This site on a DUF1573 domain-containing protein from Bacteroidota poses a problem of mixed chemistry. It consists largely of loops, where prolines and aliphatic side chains lie among acids, amides and exposed backbone. A binder has to cover the nonpolar surface without stranding the polar groups it removes from water.

Target sequence: MKKIIFFFLIAAFLCACENKLQPESKVSNALEVSQKTMSPEDYPVMTFAETNFDFGKIKQGDVVTHIFKFTNTGKTPLIIQGATGSCGCTVPETPKDPVSPGASSQIKVVFNSAGKEHRQSKTVTVVANTNPAETKIGITADVEIPAPAKR

Starting design, a helical minibinder of 94 residues: GKKEEEEFVKEFEKFMKEVLEKEFPNFSEKKRKEILKLAKEAGKEMAKKWPKNLKWMLKILKSKNLPLRYQYFFQLGNKSKKLKELFKLLKESQ

Backbone model:
């Protein structure tokens, strides 16, 4: 009795799984196959001069900017989809056009220290047609509370 | 130049014909014509938008590397209205 019940439950589960794997569009599947068959030389490469920058001591409320310079050291054009900061206080600006092999470009990062205190560490995630698709760069700062206004 | 732009549009249409034959063989002739018309429009838009990149886009199209061609133009589709519409039309027509 218990062995028969167990056997039927396993069979039912196996039969139910086939239809769950069919909803993917053919375009999405072709992209996935493309990703698996590409060679390392098929990808562009973002080579940054530096991937982290320290603003040092800044005053609360300061808006500070750093430019992360990079070169496409790959053999195919680089497409940057965009970038996001780890908080709304950190705003990246990325190249909008493809970056040719051998060409240099930049990612501008603006940090707004309003409402921040002490050691801050913020990450910018850049998404591109690279492998891996995500590249992380970062900034740090020591945010000082300003002296009270003289009145 | 205009010569490079015309060559790019022709090579992009050729690429899209190849994609349709290999990945979407069951589309009707009416649907294939609709997609190829949009492919021509997308090629013209890309050539106008990125004139300094035409030689590189042509180099990718003329490669025998179908995965690279597909991945590059699919990712570029997020930056080109007609190209995004083209890939959306392919996806919705399945």
């Amino acid at each position: 009795m218990k062995k028969i019940i167990f056997f039927f439950l396993i069979a039912a589960f196996l039969c139910a799984c086939e239809n769950k794997l069919q909803p993917e569009s053919k375009v999405s599947n072709a992209l996935e196959v493309s990703q698996k068959t590409m060679s390392p030389e098929d990808y562009p490469v973002m080579t940054f001069a530096e991937t982290n920058f320290d603003f040092g001591k800044i005053k609360q409320g300061d808006v500070v900017t750093h430019i992360f310079k990079f070169t496409n050291t790959g053999k195919t054009p680089l497409i940057i989809q965009g970038a996001t900061g780890s908080c709304g206080c950190t705003v990246p600006e990325t190249p909008k056009d493809p970056v040719s092999p051998g060409a240099s470009s930049q990612i501008k990062v603006v940090f707004n220290s309003a409402g921040k205190e002490h050691r801050q560490s913020k990450t910018v995630t850049v998404v591109a047609n690279t492998n891996p698709a995500e590249t992380k760069i970062g900034i740090t700062a020591d945010v000082e509370i300003p002296a009270p206004a003289k009145r | 130049g205009k010569k490079e732009e015309e060559e790019f549009v022709k090579e992009f249409e050729k690429f899209m014909k190849e994609v349709l034959e290999k990945e979407f063989p069951n589309f009707s002739e009416k649907k294939r014509k609709e997609i190829l018309k949009l492919a021509k429009e997308a090629g013209k838009e890309m050539a106008k938008k990125w004139p300094k990149n035409l030689k590189w886009m042509l180099k990718i199209l003329k490669s025998k590397n179908l995965p690279l061609r597909y991945q590059y133009f699919f990712q570029l589709g997020n930056k080109s209205k007609k190209l995004k519409e083209l890939f959306k039309l392919l996806k919705e027509s399945q």

The structures and binding effects described here, however plausible, are computed predictions and not measurements. Each mutant is compared with its parent, the best design up to that point.

## Asn53Tyr+Leu68Trp

Binder Asn53, in helix 3, touches target Pro98 and hydrogen-bonds to Ser100, while Leu68, in binder helix 4, lies against target Asp42 and Thr76. The predicted outcome of Asn53Tyr+Leu68Trp is a large loss of binding. No reliable pose emerges. One or both rings may be too bulky, but their effects cannot be separated.

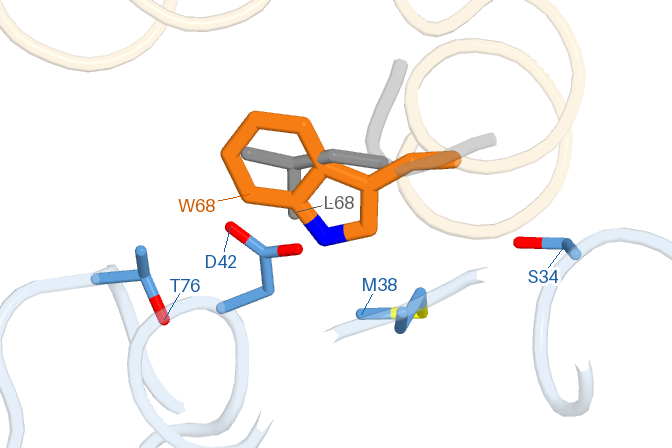
Leu68Trp, with the old side chain gray, the new one orange, and target Ser34, Met38, Asp42 and Thr76 blue. Dashes in these pictures mark polar contacts in a single prediction; the text goes by what most predictions agree on, which may be fewer bonds.

## Asn78Asp

Binder Asn78, in helix 4, rests on target Gln81 and hydrogen-bonds to it. Asn78Asp merits a look because it is predicted to impair binding. Aspartate holds no lasting contact, and binder Tyr70 loses target Leu31. The amide's hydrogen-bond donor, which a carboxylate lacks, probably matters here.

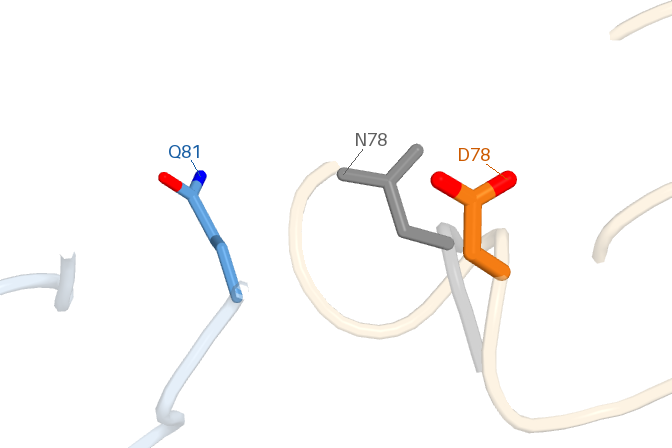
Asn78Asp beside target Gln81.

## Gln71Val

Binder Gln71, in helix 4, touches target Met38. The call for Gln71Val is that predicted binding is flat, so the parent stays. Valine meets target Ser34, Gln35 and Met38, but target Gln81 loses a hydrogen bond from binder Gln75 and packing from binder Asn78. These changes may cancel.

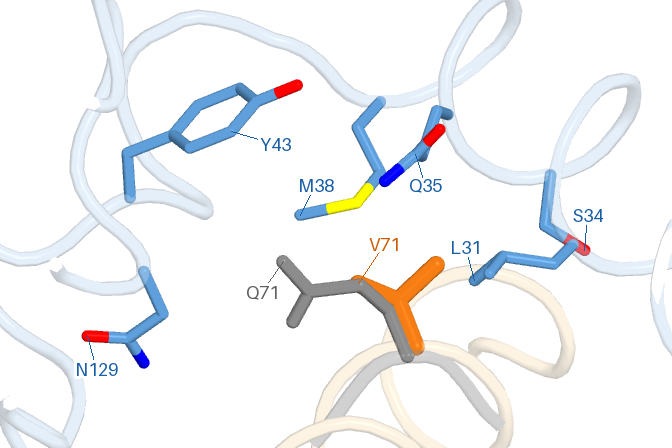
Gln71Val among target Ser34, Gln35, Met38 and their neighbours.

## Tyr72Ala+Lys79Phe

In binder helix 4, Tyr72 covers target Pro77 and Ile79. Binder Lys79 also touches Ile79 and hydrogen-bonds to the target backbone at Ile80 and Lys96. Of the parent and the Tyr72Ala+Lys79Phe mutant, the better predicted binder is the parent, by far. The mutant has no dependable pose. Losing the ring at 72, the backbone bonds at 79, or both could be responsible.

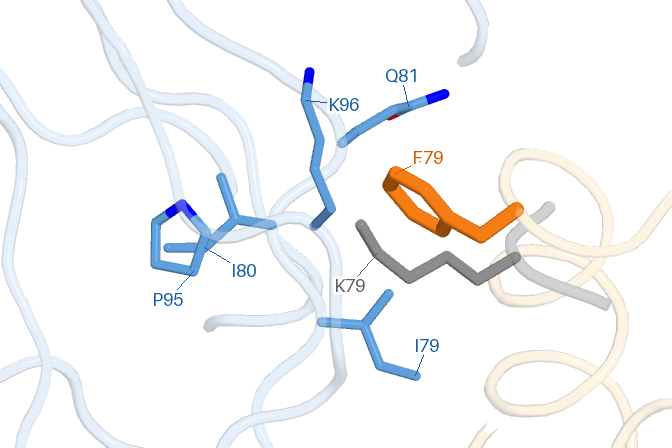
Lys79Phe with target Ile79, Ile80, Gln81, Pro95 and Lys96.

## Gln71Tyr

This swap puts an aromatic ring in place of binder Gln71, whose only partner is target Met38. Carrying Gln71Tyr, the binder is predicted to bind better, and it becomes the parent. Tyrosine keeps Met38 and adds target Leu31, Gln35, Tyr43 and Asn129. The ring likely fills a partly nonpolar hollow that neither glutamine nor valine spans.

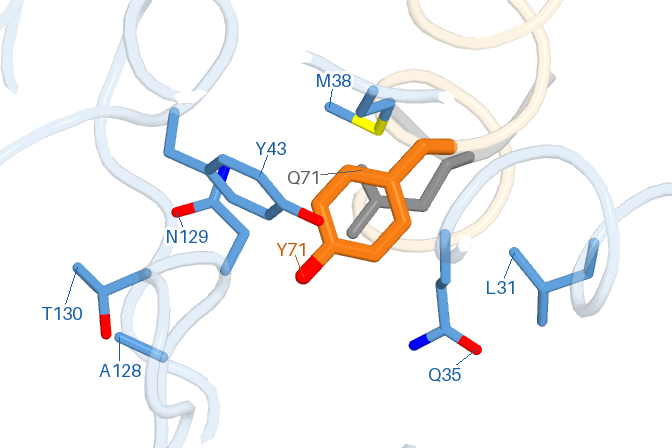
Gln71Tyr, with the old binder overlaid on the new pose, among target Leu31, Gln35, Met38, Tyr43 and Asn129.

## Lys91Tyr

Binder Lys91, in helix 5, has no persistent target contact in this parent. The computed outcome of Lys91Tyr is essentially no change, and the swap is not kept. Tyrosine only grazes target Val27, presumably burying too little surface to matter.

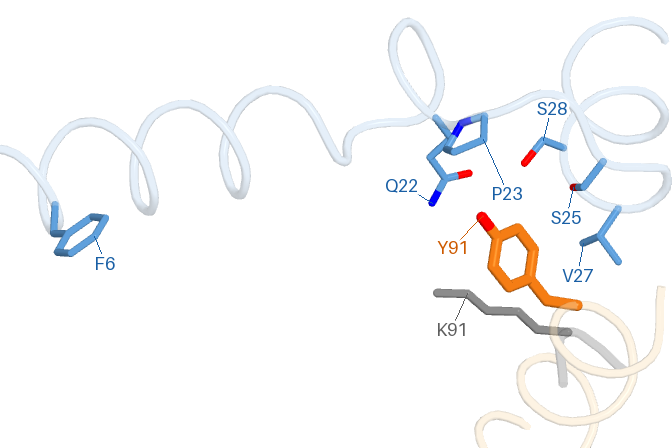
Lys91Tyr near target Ser25, Val27 and Ser28.

## Lys79Trp

Binder Lys79 lies along target Ile79 and hydrogen-bonds to the backbone of target Ile80. Lys79Trp is of interest because it severely impairs predicted binding. The mutant cannot be placed on the target with confidence. Lysine offers a slender hydrocarbon stem tipped with a donor, a combination that a broad, rigid indole probably cannot reproduce here.

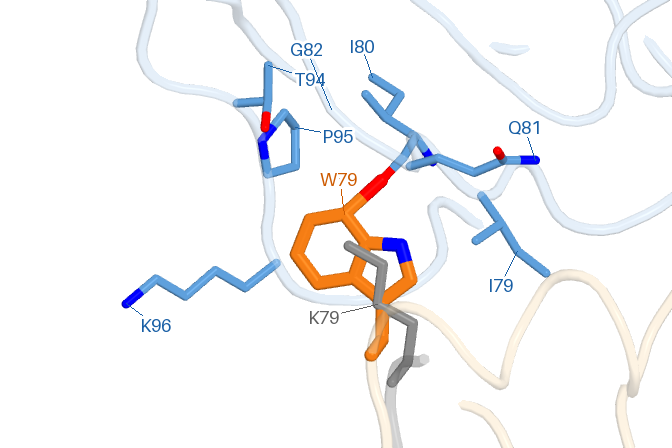
Lys79Trp with target Ile79, Ile80, Gln81 and Lys96.

## Gln75Arg

Binder Gln75, in helix 4, hydrogen-bonds to target Gln81 through both backbone and side chain, and touches target Asn129. For Gln75Arg, the call is that modelled binding is down. Arginine keeps the backbone bond and the Asn129 contact, but its side chain bonds instead to the backbone of target Ala128. The pose moves, and binder Phe74 leaves target Val27. Arginine may be too long to preserve the original pairing.

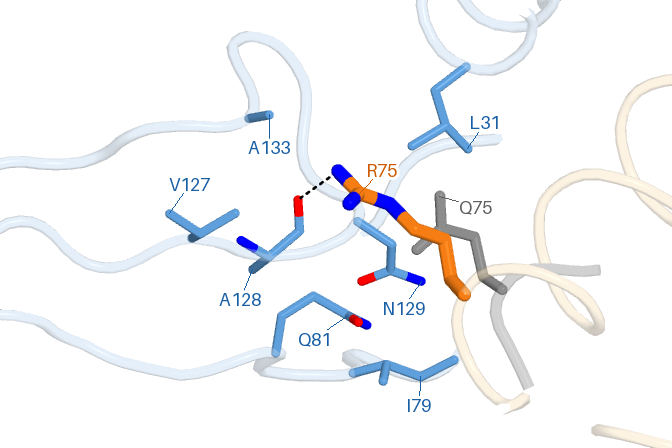
Gln75Arg with target Gln81, Ala128 and Asn129.

## Asn53Ile+Tyr72Phe

Binder Asn53 now touches only target Pro98, and binder Tyr72 sits on target Pro77 and Ile79. Between the parent and Asn53Ile+Tyr72Phe, the better predicted binder is the mutant, so both swaps are carried forward. Isoleucine reaches target Pro77, Pro98 and Ser100, while phenylalanine keeps the tyrosine's partners. The backbone of binder Lys52 gains a bond to Ser100, although binder Ile60 and Phe74 lose target Pro77 and Val27, respectively. Less polar side chains plausibly suit this proline-rich surface, but this mutant alone cannot apportion the credit.

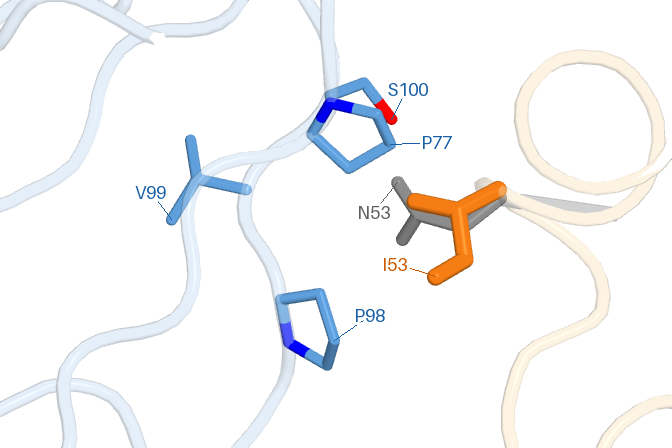
Asn53Ile with target Pro77, Pro98, Val99 and Ser100.

## Trp50Tyr+Pro67Lys

Trp50, in a binder loop, covers target Asp97 and Pro98 and hydrogen-bonds to the aspartate. Pro67, in binder helix 4, touches target Ser34. With Trp50Tyr+Pro67Lys, the binder is expected to bind much like the parent, which is retained. Tyrosine keeps only Pro98, and lysine meets target Leu9 and Lys36. The pose shifts and sheds some packing elsewhere, perhaps offset by a new bond from binder Tyr71 to the backbone of target Asn129.

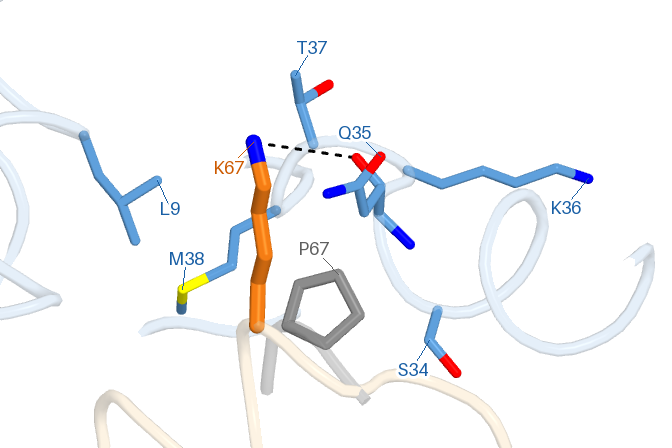
Pro67Lys, with the old binder overlaid on the new pose, near target Leu9, Ser34 and Lys36.

## Ile53Asn+Lys79Phe

Binder Ile53 contacts target Pro77, Pro98 and Ser100, while binder Lys79 engages target Ile79 and the Ile80 backbone. The predicted outcome of Ile53Asn+Lys79Phe is a loss. Asparagine hydrogen-bonds to Ser100 and the Pro98 backbone but gives up Pro77, and binder Lys52 loses its bond to Ser100. Phenylalanine rests on target Ile79 and Gln81 but cannot bond to Ile80. Either swap may be costly, and the new hydrogen bonds apparently do not compensate.

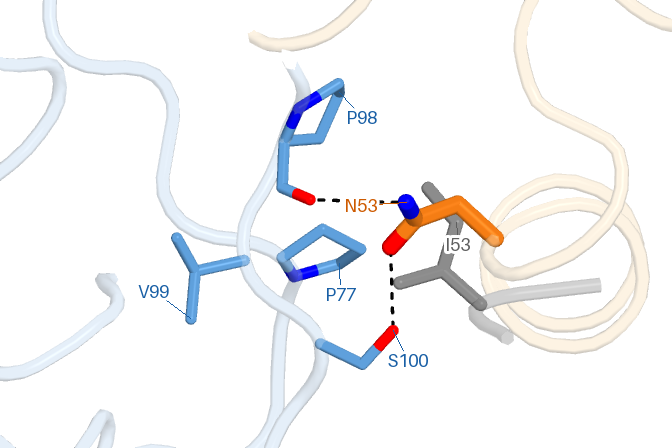
Ile53Asn with target Pro77, Pro98, Val99 and Ser100.

## Lys52Ser+Tyr70Met

Binder Lys52, in helix 3, bonds through its backbone to target Ser100. Binder Tyr70, in helix 4, touches target Ala30 and Leu31 and bonds to the Val27 backbone. Lys52Ser+Tyr70Met is notable because it leaves predicted binding about level, and the parent stays. Serine preserves the backbone bond, whereas methionine makes no stable contact, suggesting that the tyrosine's contacts contribute little.

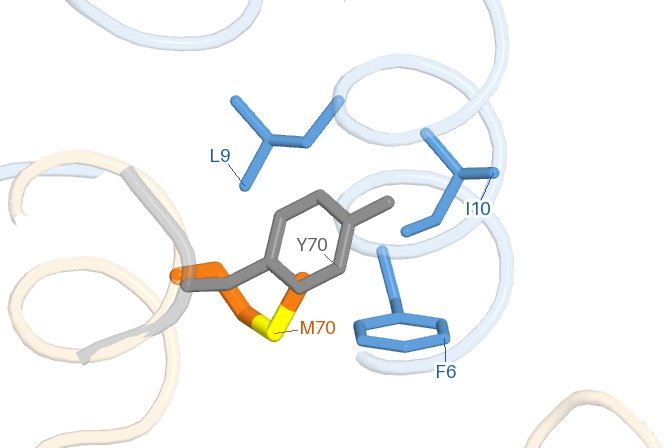
Tyr70Met, with the old binder overlaid on the new pose, shown with target Phe6, Leu9 and Ile10.

## Leu68Ile

Binder Leu68 lies against target Asp42 and Thr76. The call for Leu68Ile is that computed binding is down. Isoleucine retains Asp42, but both it and binder Ile60 lose Thr76. Because the two side chains are isomers, the position of the branch is a likelier cause than size.

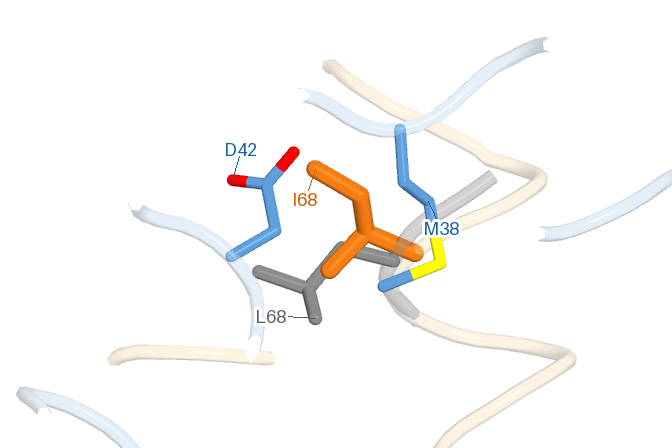
Leu68Ile, with the old binder overlaid on the new pose, beside target Met38 and Asp42.

## Trp56Tyr+Tyr70Gln

Binder Trp56, in helix 3, spans target Pro77 and Pro101, and binder Tyr70 contacts target Val27, Ala30 and Leu31. Of the parent and Trp56Tyr+Tyr70Gln, neither is clearly the better predicted binder, so the swaps are dropped. The smaller ring still covers both prolines, which may be sufficient, while glutamine finds no regular partner. Elsewhere, binder Lys79 gains a bond to the backbone of target Lys96, and binder Asn78 loses its packing against target Gln81.

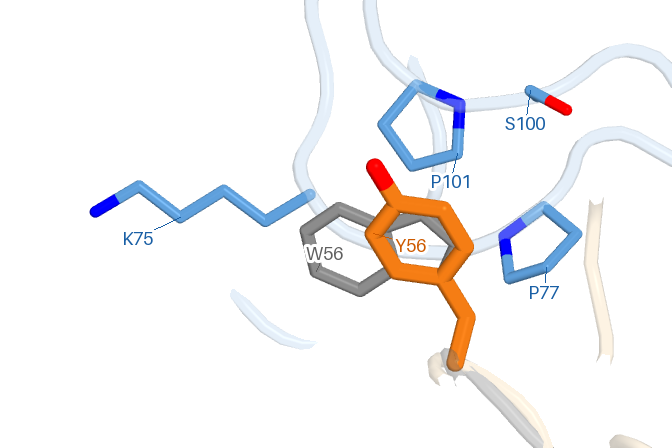
Trp56Tyr, with the old binder overlaid on the new pose, near target Lys75, Pro77, Ser100 and Pro101.

## Ile60Val

Binder Ile60, in helix 3, touches target Thr76. Carrying Ile60Val, the binder is predicted to bind worse than the parent. Valine only brushes target Thr76 and Pro77, while binder Lys52 and Ile53 lose target Ser100 and Pro77, respectively. Removing a single carbon seems to loosen the seating of the helix.

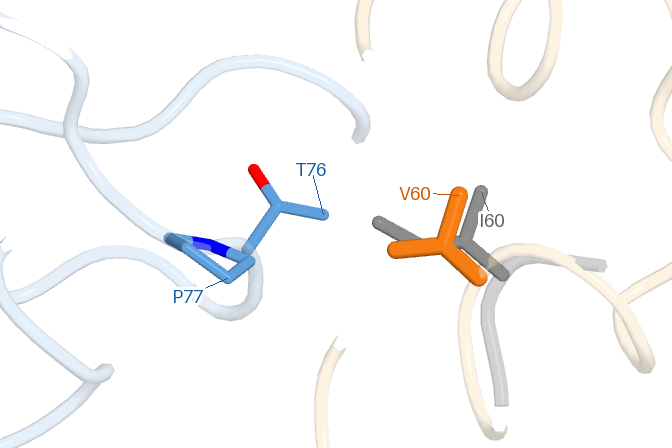
Ile60Val beside target Thr76 and Pro77.

## Trp50Tyr+Phe72Ile

Binder Trp50 engages target Asp97 and Pro98, and binder Phe72 covers target Pro77 and Ile79. The modelled outcome of Trp50Tyr+Phe72Ile is a loss. Both positions keep their packing partners, but the hydrogen bond to Asp97 disappears and the binder shifts. Since Trp50Tyr is tolerated alongside Pro67Lys, the missing ring at 72 is the likelier cause, although it is not isolated.

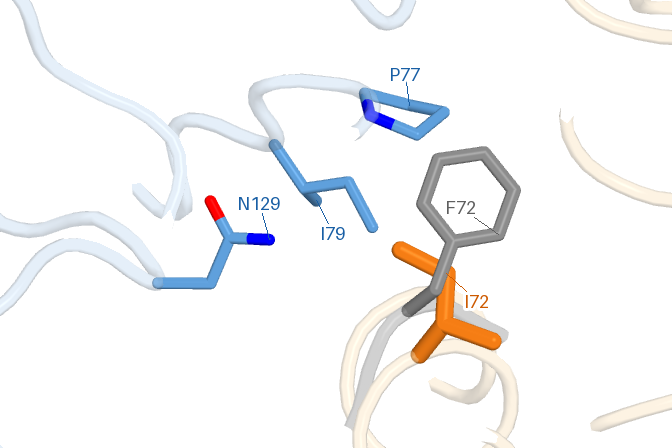
Phe72Ile with target Pro77, Ile79 and Asn129.

## Pro67Lys

Binder Pro67, which touches target Ser34, is here replaced on its own. Pro67Lys is informative because it hardly moves predicted binding, and the parent stands. Lysine meets target Met38, and binder Tyr71 again bonds to the backbone of target Asn129. Packing lost by binder Leu68, Tyr70 and Phe74 may balance these gains.

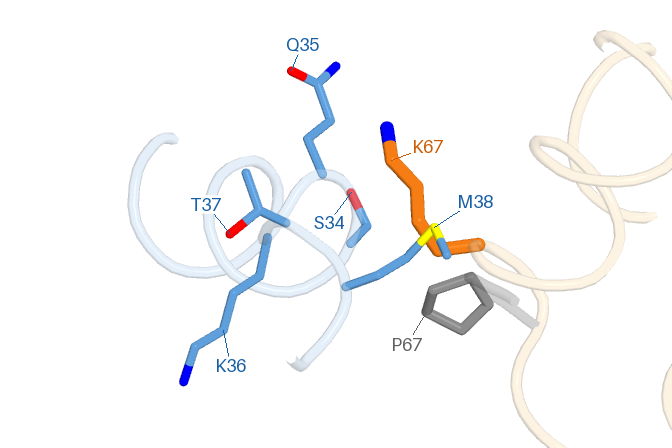
Pro67Lys alongside target Ser34 through Met38.

## Phe72Tyr

This swap returns a hydroxyl to binder Phe72, which sits on target Pro77 and Ile79. The call for Phe72Tyr is that predicted binding is down. The ring keeps both partners, so its own contacts do not explain the result, though binder Leu68 loses target Thr76. Burying an unpaired hydroxyl is a plausible cost. The reversal indicates that Tyr72Phe contributes to the earlier paired gain.

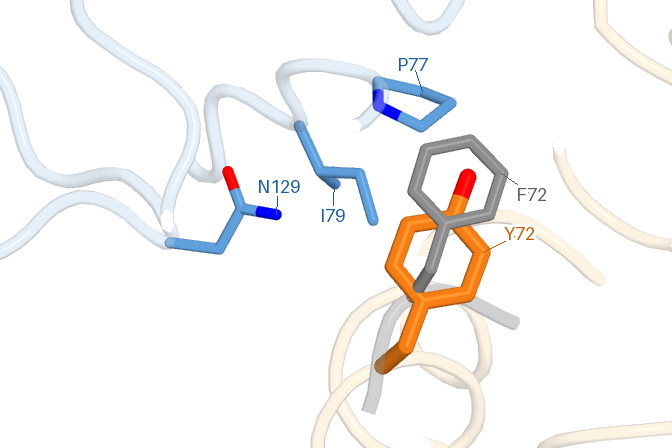
Phe72Tyr with target Pro77, Ile79 and Asn129.

## What the target wants from a binder

The best design carries Asn53Ile+Gln71Tyr+Tyr72Phe. It is predicted to bind far better than the starting design, and its interface is modelled with confidence.

Final sequence: GKKEEEEFVKEFEKFMKEVLEKEFPNFSEKKRKEILKLAKEAGKEMAKKWPKILKWMLKILKSKNLPLRYYFFFQLGNKSKKLKELFKLLKESQ

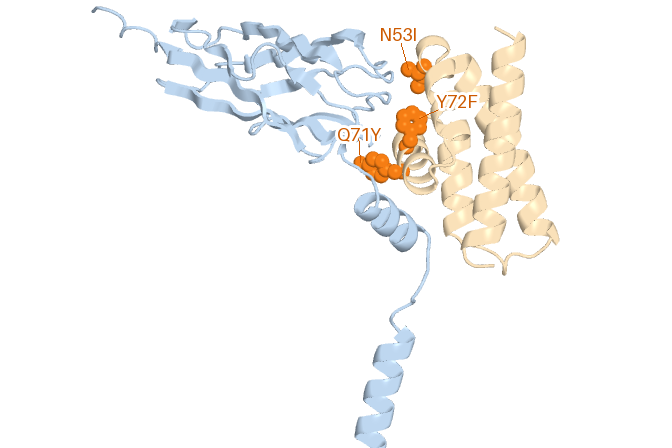
The final complex, with the target pale blue, the binder pale orange, and the side chains changed by Asn53Ile+Gln71Tyr+Tyr72Phe as orange spheres.

The predictions favor an interface centred on binder helix 4. Its Tyr71 reaches between target Leu31, Met38 and Tyr43, and its Phe72 presents a hydroxyl-free ring to target Pro77 and Ile79. Binder Leu68 and Ile60 supply closely fitted aliphatic shapes at target Thr76. Binder Ile53 appears to suit the nearby prolines, although it is never tested alone.

The favored polar contacts are neutral amides at binder positions 75 and 78, paired with target Gln81, and lysine at binder position 79, bonded to the target backbone. Binder positions 52, 56, 67, 70 and 91 tolerate the swaps tried, without predicted benefit.

The predictions argue against charging the two amides, placing an aromatic at binder position 79, shortening Ile60 or rebranching Leu68. Removing the ring at 72, or enlarging 53 and 68 together, also looks unfavorable, though that evidence comes only from paired swaps.